# Shaping a nanobody against holo-[acyl-carrier-protein] synthase

How can a nanobody grip a surface that mixes acidic side chains, exposed backbone and greasy patches? That is the problem at this site on holo-[acyl-carrier-protein] synthase from Nitrosomonas eutropha, where strands meet helices. All structures and outcomes here are computed, not measured.

Target: MIYGIGTDLVDPARIAGSLERYGERFARRVLADSEWSEYVRQTRPEVFLAKRFAAKEAFSKAVGTGLRTPVMFGNIAVQHDTQGKPYFEFHQELIDWIGQRGIVSHHLSISDELTLASAFVVLEK

Starting nanobody: QLQLVESGGGLVQAGGSMRLSCAASRNIGNQLMGWHRQAPGKQRELVAKILGDGTLYADSVKGRFTISRDNTKNTVYLQMNSLKVEDTAVYYCAAREPNRVVAYWGQGTQVTVSS

Here is the predicted structure of the unmutated complex.
């Protein structure tokens, strides 16, 4: 049964602007600690961050609260399985919060084009 | 229901080596597999995890421990080298599909490192 859905669209140019203004502090706000080593190896960091930002915003919409504790960027990591499919990894605080709402699984899809990153999240109960 | 059974624990002298095994009741090809440990009076902590060829280790065990798996045997291993007294703990195997929120856990196996 579907608990909720969420989608978000992010322009990598806006992310590039934020990186220019705030430096790595911006990236630290968007990323969980487990995502950092992958981030520092990126040749297009603005595209990488745009995808992560969109995915995490889409999740916050799917749960229905937006970004508020414990639904925070730092508690959400985007990882990829053996087929390259994205999935979420959550900090324990967020796992507990999600479980209290009966959410048992999630699905994440991320796409990008020249000027746009998009993410779509489905949560199941 | 996925069932996980750890084995290979026991008593070992500091500086020694030990290999833990985690047998799964069915195919683990799509599973994010991990080892966690819990010392007396402490919270359970991640030791190592594996998905496909990707691995991640806790800082306290990097260079000493190696996680691996054999999908044909539905088994995950933790090779522990250069063991220290502070590695003494109950070691638990965990598994979940990447898209699941909650993991399955084994019963644990005791590892005791004597000085």
């Amino acid at each position: 049964m579907i608990y909720g859905i969420g989608t978000d669209l992010v322009d990598p140019a806006r992310i590039a602007g934020s990186l220019e203004r705030y430096g790595e502090r911006f990236a630290r706000r968007v990323l969980a600690d487990s995502e950092w080593s992958e981030y520092v190896r990126q040749t297009r960091p603005e595209v990488f961050l745009a995808k992560r930002f969109a995915a995490k915003e889409a999740f916050s919409k799917a749960v229905g609260t937006g970004l508020r504790t414990p639904v925070m960027f730092g508690n959400i990591a985007v990882q990829h399985d053996t087929q390259g499919k994205p999935y979420f990894e959550f900090h324990q605080e967020l796992i507990d919060w999600i479980g209290q709402r009966g959410i048992v699984s999630h699905h994440l899809s991320i796409s990008d084009e020249l000027t746009l990153a998009s993410a779509f999240v489905v949560l199941e109960k | 229901q996925l069932q996980l059974v750890e084995s290979g624990g026991g008593l070992v002298q500091a500086g020694g080596s030990m290999r833990l095994s985690c047998a799964a009741s069915r195919n683990i090809g799509n599973q994010l597999m991990g080892w966690h440990r819990q010392a007396p009076g402490k919270q359970r902590e991640l030791v190592a995890k594996i998905l496909g060829d990707g691995t991640l280790y806790a800082d306290s065990v990097k260079g000493r421990f190696t996680i691996s798996r054999d999908n044909t045997k539905n088994t995950v291993y933790l090779q522990m080298n250069s063991l220290k007294v502070e590695d003494t703990a109950v070691y638990y195997c965990a598994a979940r599909e990447p898209n699941r929120v909650v993991a399955y856990w084994g019963q644990g196996t005791q590892v005791t490192v004597s000085s």

Each variant makes swaps in the parent, the best binder so far. CDR1, CDR2 and CDR3 are its binding loops.

## 1. Gly52Leu

Gly52 in CDR2 grazes target Thr82. Assume Gly52Leu is introduced: is binding predicted to drop?

Prediction: No, it rises sharply, and this variant becomes the parent. Leu52 rests against target Asp81 and Tyr87, and its backbone hydrogen-bonds to Tyr87. Binder Leu51 moves from those residues to target Gln79, while binder Leu32 and Leu56 reach target Tyr87 and Ser34, respectively. The added bulk seems to reseat the loop.

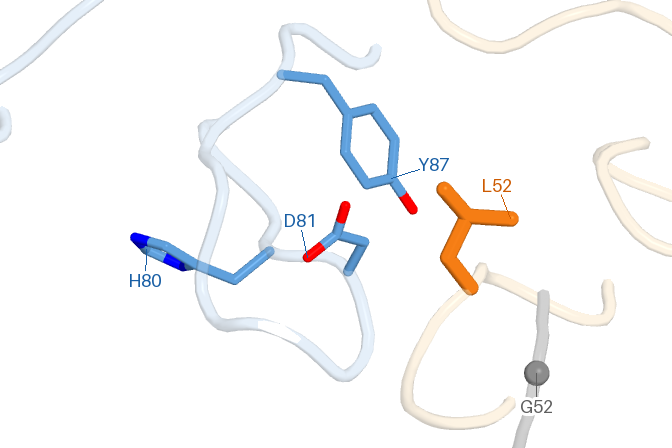
Gly52Leu (old side chain gray, new orange) near target His80, Asp81 and Tyr87 (blue), with the old binder overlaid on the new pose. Dashes in these pictures mark polar contacts in a single prediction; the text counts only contacts that most of the models share.

## 2. Arg96Ser + Val101Ile

In CDR3, Arg96 salt-bridges target Glu89 and touches Ile95, while Val101 nestles among target Ile98, Ile103 and Val104. Does Arg96Ser + Val101Ile enhance binding?

Prediction: No, it greatly reduces binding. No reliable pose emerges, so lost charge pairing and crowding remain only possible causes.

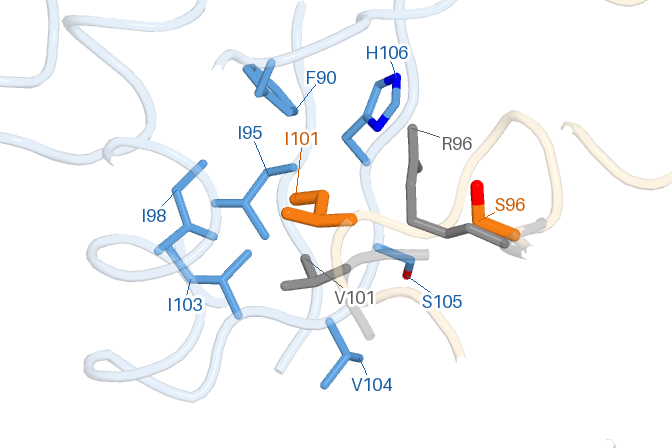
Arg96Ser + Val101Ile, with target Ile95, Ile98, Ile103 and Val104.

## 3. Leu51Asn + Asp53Gly

In CDR2, Leu51 leans on target Gln79, and Asp53 brushes target His80 and Asp81. Is Leu51Asn + Asp53Gly enhancing, neutral or detrimental for affinity?

Prediction: Strongly detrimental. Asn51 hydrogen-bonds to target Glu89, and Gly53 makes no lasting contact. The new bond may not repay the lost packing, and glycine may loosen the loop.

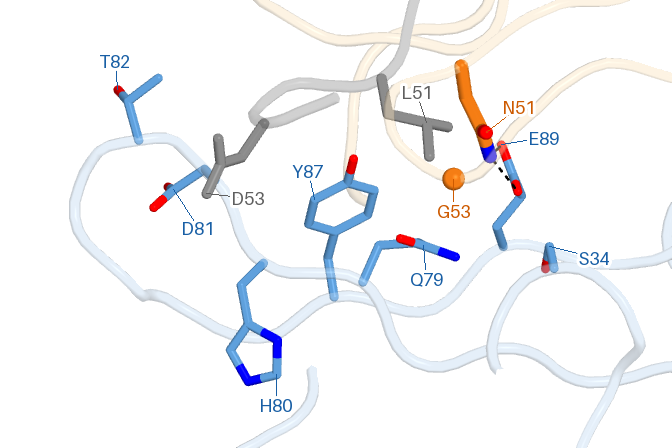
Leu51Asn + Asp53Gly, with target Gln79, His80, Asp81 and Glu89.

## 4. Leu52Ile + Asn99Asp

Binder Leu52 covers target Asp81 and Tyr87, and Asn99 in CDR3 pairs backbones with target His106. Does Leu52Ile + Asn99Asp favor or disfavor binding?

Prediction: It heavily disfavors binding. Asp99 keeps the backbone bond, but Ile52 leaves target Tyr87 and lies against His80, Asp81 and Thr82. Either isoleucine's earlier branching or the added negative charge could be responsible.

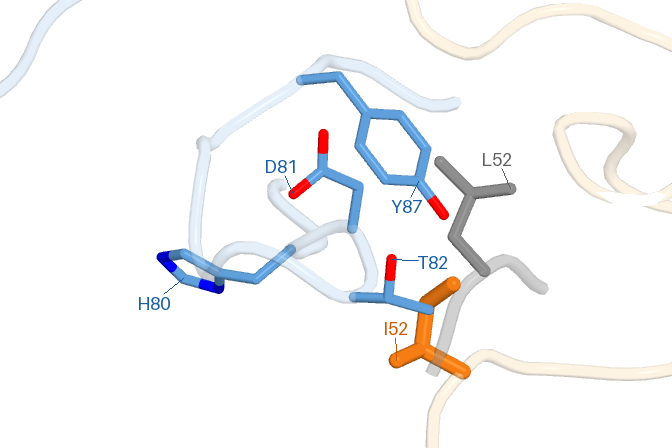
Leu52Ile, with target His80, Asp81, Thr82 and Tyr87.

## 5. Gly29Phe + Asp53Arg

Gly29 in CDR1 has no stable target contact, and binder Asp53 skims target His80 and Asp81. If the binder carried Gly29Phe + Asp53Arg, would binding strengthen?

Prediction: Yes, and both swaps pass into the new parent. Arg53 lies along target Asp81 and Thr82, hydrogen-bonding to the Asp81 backbone, while Phe29 finds no steady partner. A positive charge plausibly suits this acidic spot, though neither swap is tested alone.

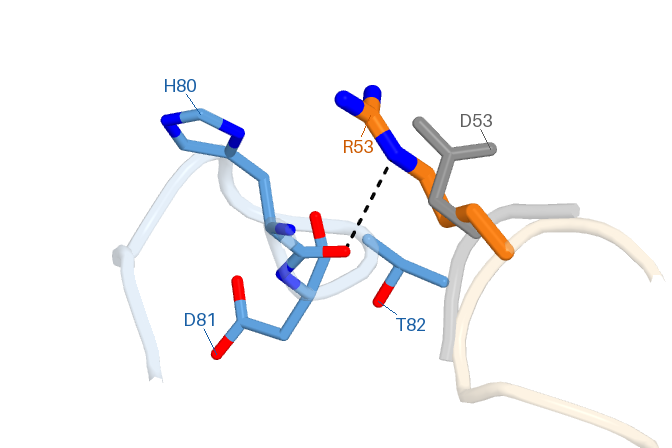
Asp53Arg, with target His80, Asp81 and Thr82.

## 6. Pro98Tyr + Asn99Leu

In CDR3, Pro98 sits on target Tyr87, and Asn99 bonds to the backbone of target His106 through both backbone and side chain. Would Pro98Tyr + Asn99Leu be a step backward?

Prediction: Yes, binding worsens greatly, and the pose is uncertain. The loop may need proline's stiffness, asparagine's amide or both.

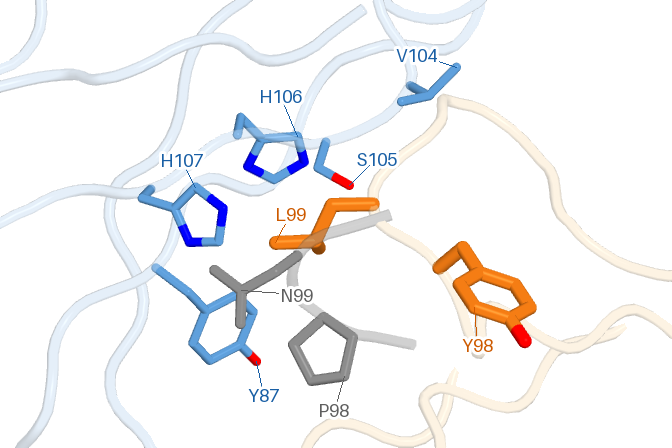
Pro98Tyr + Asn99Leu overlaid on the parent's pose, with target Tyr87 and His106.

## 7. Arg53His

Binder Arg53 contacts target Asp81 and Thr82. Assume Arg53His is introduced: is binding expected to drop?

Prediction: Yes, it drops. His53 keeps the bond to the backbone of target Asp81 but trades Thr82 for His80. A shorter, mostly neutral side chain probably complements the acid less well.

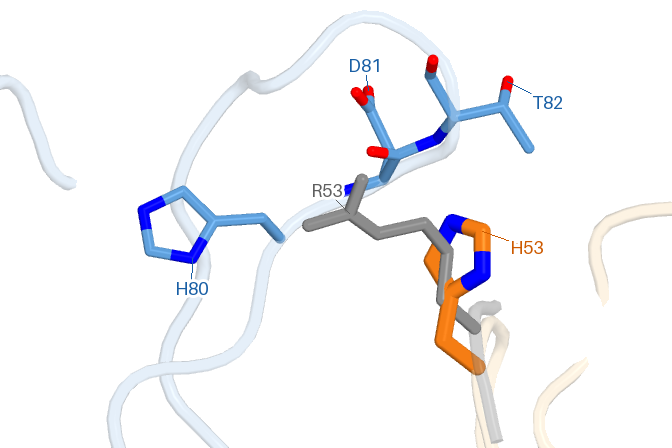
Arg53His, with target His80, Asp81 and Thr82.

## 8. Leu32Trp + Pro98Asn

Leu32 in CDR1 and Pro98 in CDR3 both press on target Tyr87. Does Leu32Trp + Pro98Asn enhance binding?

Prediction: No, binding falls steeply, and the binder cannot be placed with confidence. A bulky indole and a polar amide may spoil the fit around the tyrosine ring.

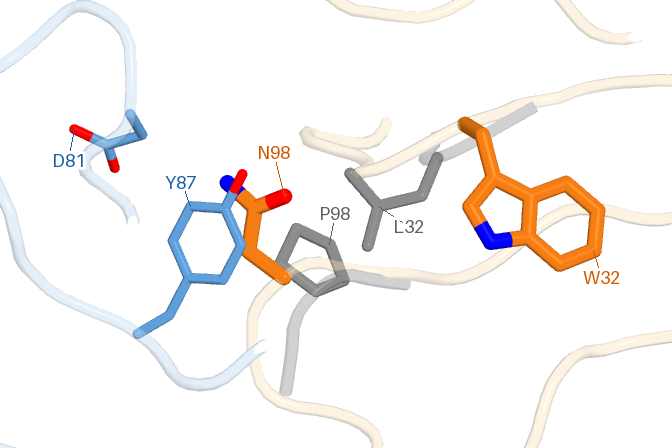
Leu32Trp + Pro98Asn, with target Asp81 and Tyr87.

## 9. Leu51Gly

Binder Leu51 rests on target Gln79. How should the effect of Leu51Gly on affinity be classified?

Prediction: Severely detrimental. Gly51 holds no contact, binder Leu52 loses target Tyr87, and binder Leu56 loses target Ser34. Leu51 therefore appears to brace its CDR2 neighbors.

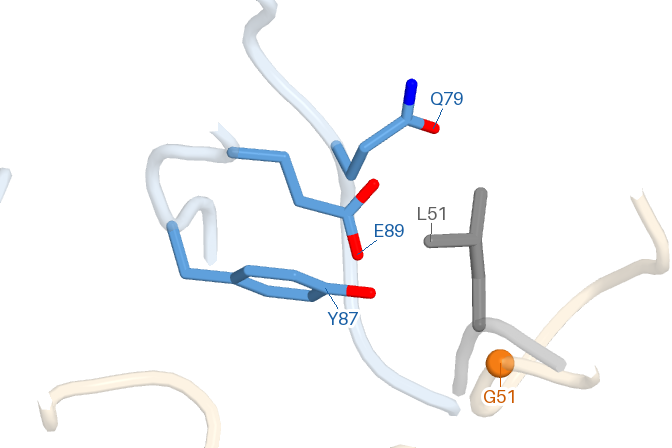
Leu51Gly, with target Gln79, Tyr87 and Glu89.

## 10. Pro98Ser + Val101Ile

Binder Pro98 meets target Tyr87, and binder Val101 meets target Ile98, Ile103 and Val104. Does Pro98Ser + Val101Ile favor or disfavor binding?

Prediction: It strongly disfavors binding. Both positions keep their partners, and Ile101 adds target Phe90, but other CDR3 residues lose contacts with target Ile95, Ser105 and His106. Extra bulk or flexibility may shift the loop.

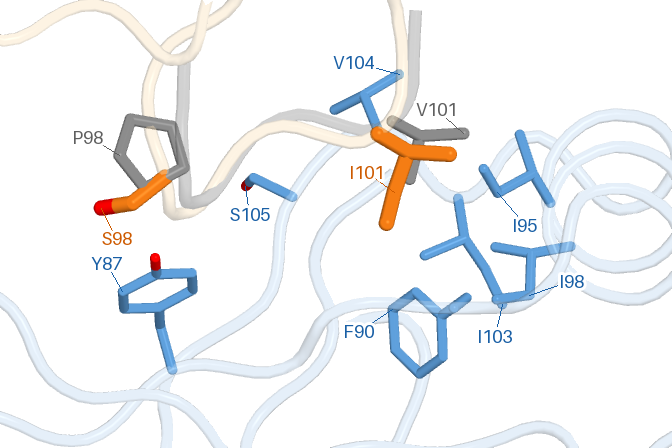
Pro98Ser + Val101Ile, with target Tyr87, Phe90, Ile98 and Val104.

## 11. Asn99Thr + Arg100Phe

In CDR3, Asn99 and Arg100 hydrogen-bond to target His106 and Ser105, respectively. With Asn99Thr + Arg100Phe, would binding get stronger?

Prediction: No, it would weaken greatly. Thr99 still pairs with target His106, but Phe100 only grazes target Val104 and Ser105. Phenylalanine cannot replace arginine's hydrogen bond, which may explain part of the loss.

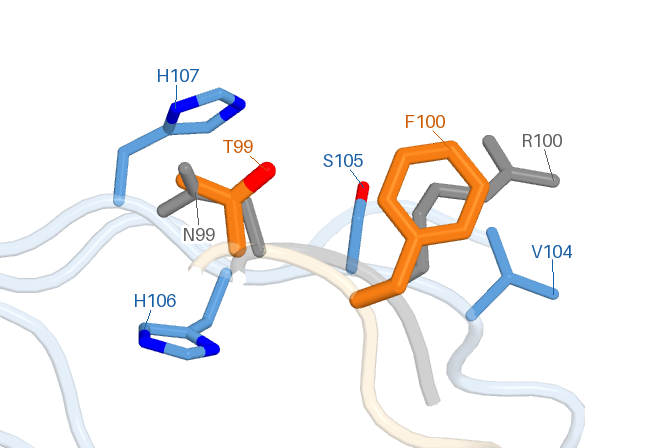
Asn99Thr + Arg100Phe, with target Val104, Ser105 and His106.

## 12. Leu56Thr + Arg100Leu

Leu56 in CDR2 touches target Ser34, and binder Arg100 bonds to target Ser105. Would Leu56Thr + Arg100Leu set the binder back?

Prediction: Yes, a long way, with no dependable pose. Trimming a nonpolar contact while removing a hydrogen-bond donor may loosen both loops.

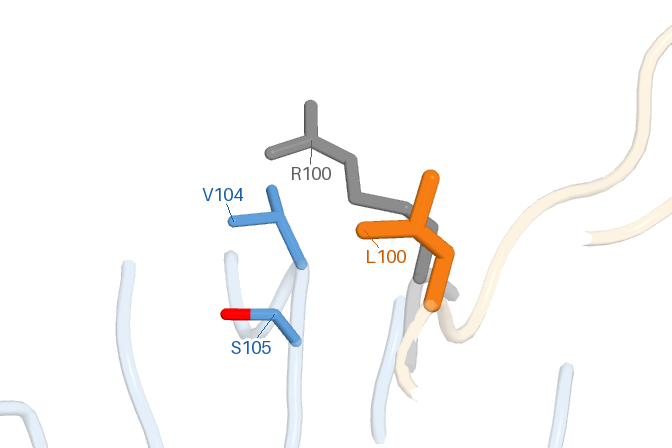
Arg100Leu, with target Val104 and Ser105.

## 13. Leu51Ile

Binder Leu51 lies against target Gln79. Assuming Leu51Ile is introduced, is binding predicted to fall?

Prediction: Yes, it falls. Ile51 still touches target Gln79, so the contacts do not explain the loss.

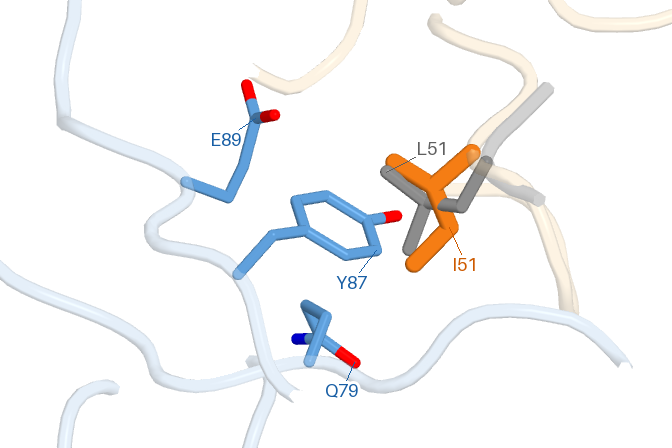
Leu51Ile, with target Gln79, Tyr87 and Glu89.

## 14. Val102Gln + Ala103Thr

Neither Val102 nor Ala103 in CDR3 steadily touches the target. Does Val102Gln + Ala103Thr enhance binding?

Prediction: Yes, and this variant becomes the parent. Gln102 stays unengaged, but Thr103 hydrogen-bonds to target Gln92, against which binder framework residues His36 and Trp105 now settle. The new hydroxyl may help extend the interface, though the swaps are not tested separately.

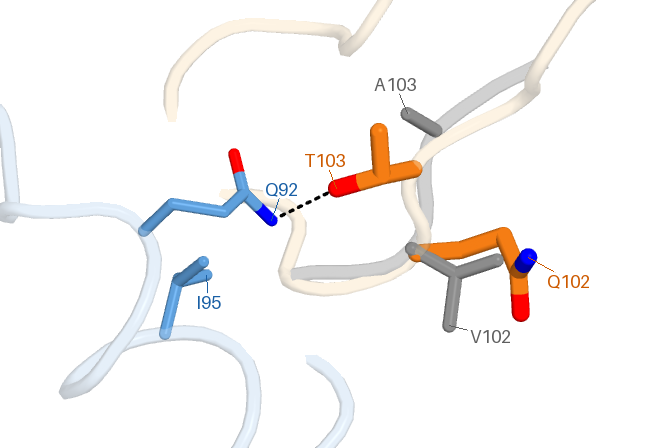
Val102Gln + Ala103Thr, with target Gln92 and Ile95.

## 15. Arg53Tyr + Asn99Arg

Binder Arg53 lies along target Asp81 and Thr82, and binder Asn99 bonds to target His106. Is Arg53Tyr + Asn99Arg enhancing, neutral or detrimental for affinity?

Prediction: Highly detrimental. Arg99 gains a salt bridge with target Asp81 and bonds to the backbone of target Lys85 and Pro86. However, Tyr53 touches only target Thr82, binder Leu51 leaves target Gln79, and binder Leu52 loses its bond to target Tyr87. The gains seem to come at CDR2's expense.

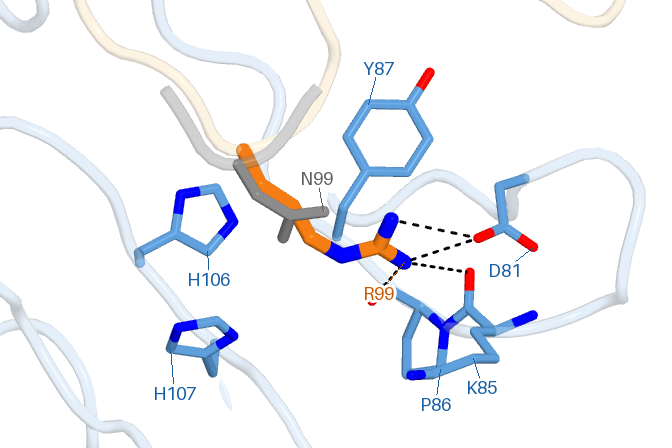
Asn99Arg, with target Asp81, Lys85, Pro86, Tyr87 and His106.

## 16. Val101Leu

Binder Val101 fits among target Ile95, Ile98, Ile103 and Val104. Does Val101Leu favor or disfavor binding?

Prediction: It sharply disfavors binding. Leu101 gains target Phe90 and His106 but loses Ile95, and binder His36, Thr103 and Trp105 all release target Gln92. The longer side chain probably props that edge of the interface open.

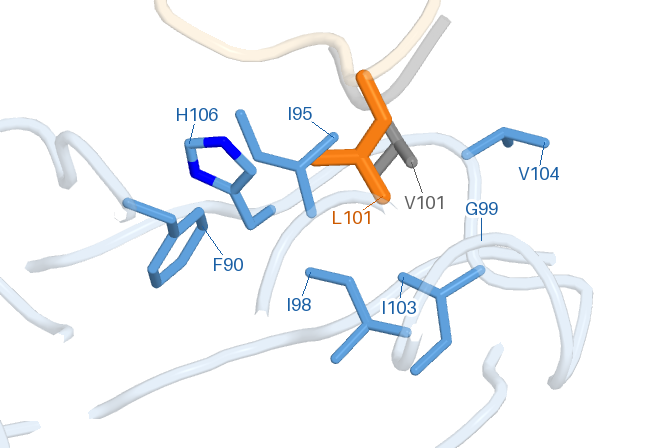
Val101Leu, with target Phe90, Ile95, Ile98, Ile103 and Val104.

## 17. Arg53Tyr + Val101Trp

Binder Arg53 meets target Asp81 and Thr82, while binder Val101 occupies the nonpolar pocket around target Ile98. If the binder carried Arg53Tyr + Val101Trp, would binding strengthen?

Prediction: No, it would be far weaker, with no trustworthy pose. Tryptophan is likely too large for the pocket, and losing arginine's charge may add to the cost.

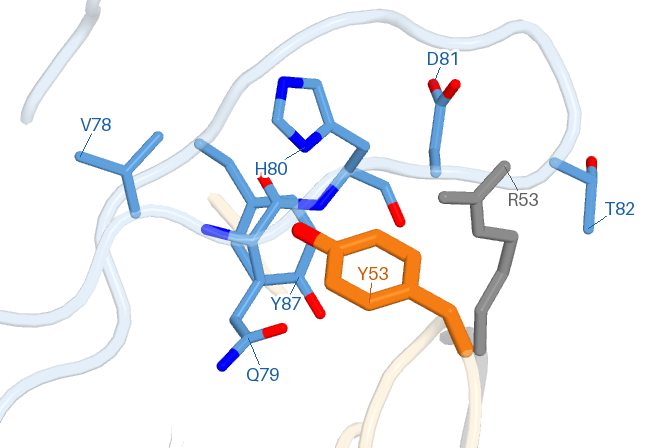
Arg53Tyr overlaid on the parent's pose, with target His80, Asp81 and Thr82.

## What does this target want from a binder?

The best design is variant 14, carrying Gly29Phe + Gly52Leu + Asp53Arg + Val102Gln + Ala103Thr. It is predicted to bind far better than the start, through a confidently modelled interface.

Final sequence: QLQLVESGGGLVQAGGSMRLSCAASRNIFNQLMGWHRQAPGKQRELVAKILLRGTLYADSVKGRFTISRDNTKNTVYLQMNSLKVEDTAVYYCAAREPNRVQTYWGQGTQVTVSS

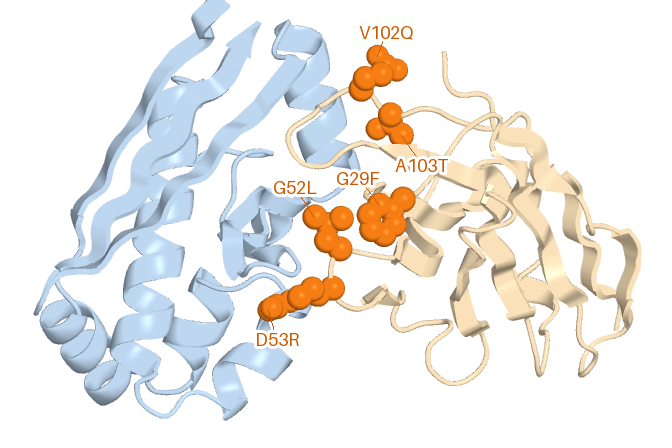
The final complex, with the target pale blue, the binder pale orange and side chains that differ from the start as orange spheres.

In CDR2, the predictions favor leucine at 52 against target Tyr87, leucine at 51 against target Gln79 and Glu89, and arginine at 53 beside target Asp81. Binder Leu32 and Leu56 add nonpolar packing, and binder Lys49, never varied, salt-bridges target Glu89.

In CDR3, they favor backbone pairing with target Val104 and His106, with a compact valine at 101 in the nonpolar pocket. On the weaker evidence of paired swaps, they also favor binder Pro98 and the hydrogen-bonding side chains of Asn99, Arg100 and Thr103.

They argue against enlarging binder residue 101, shrinking or rebranching Leu51, and gaining local contacts at the price of those the neighboring residues already make.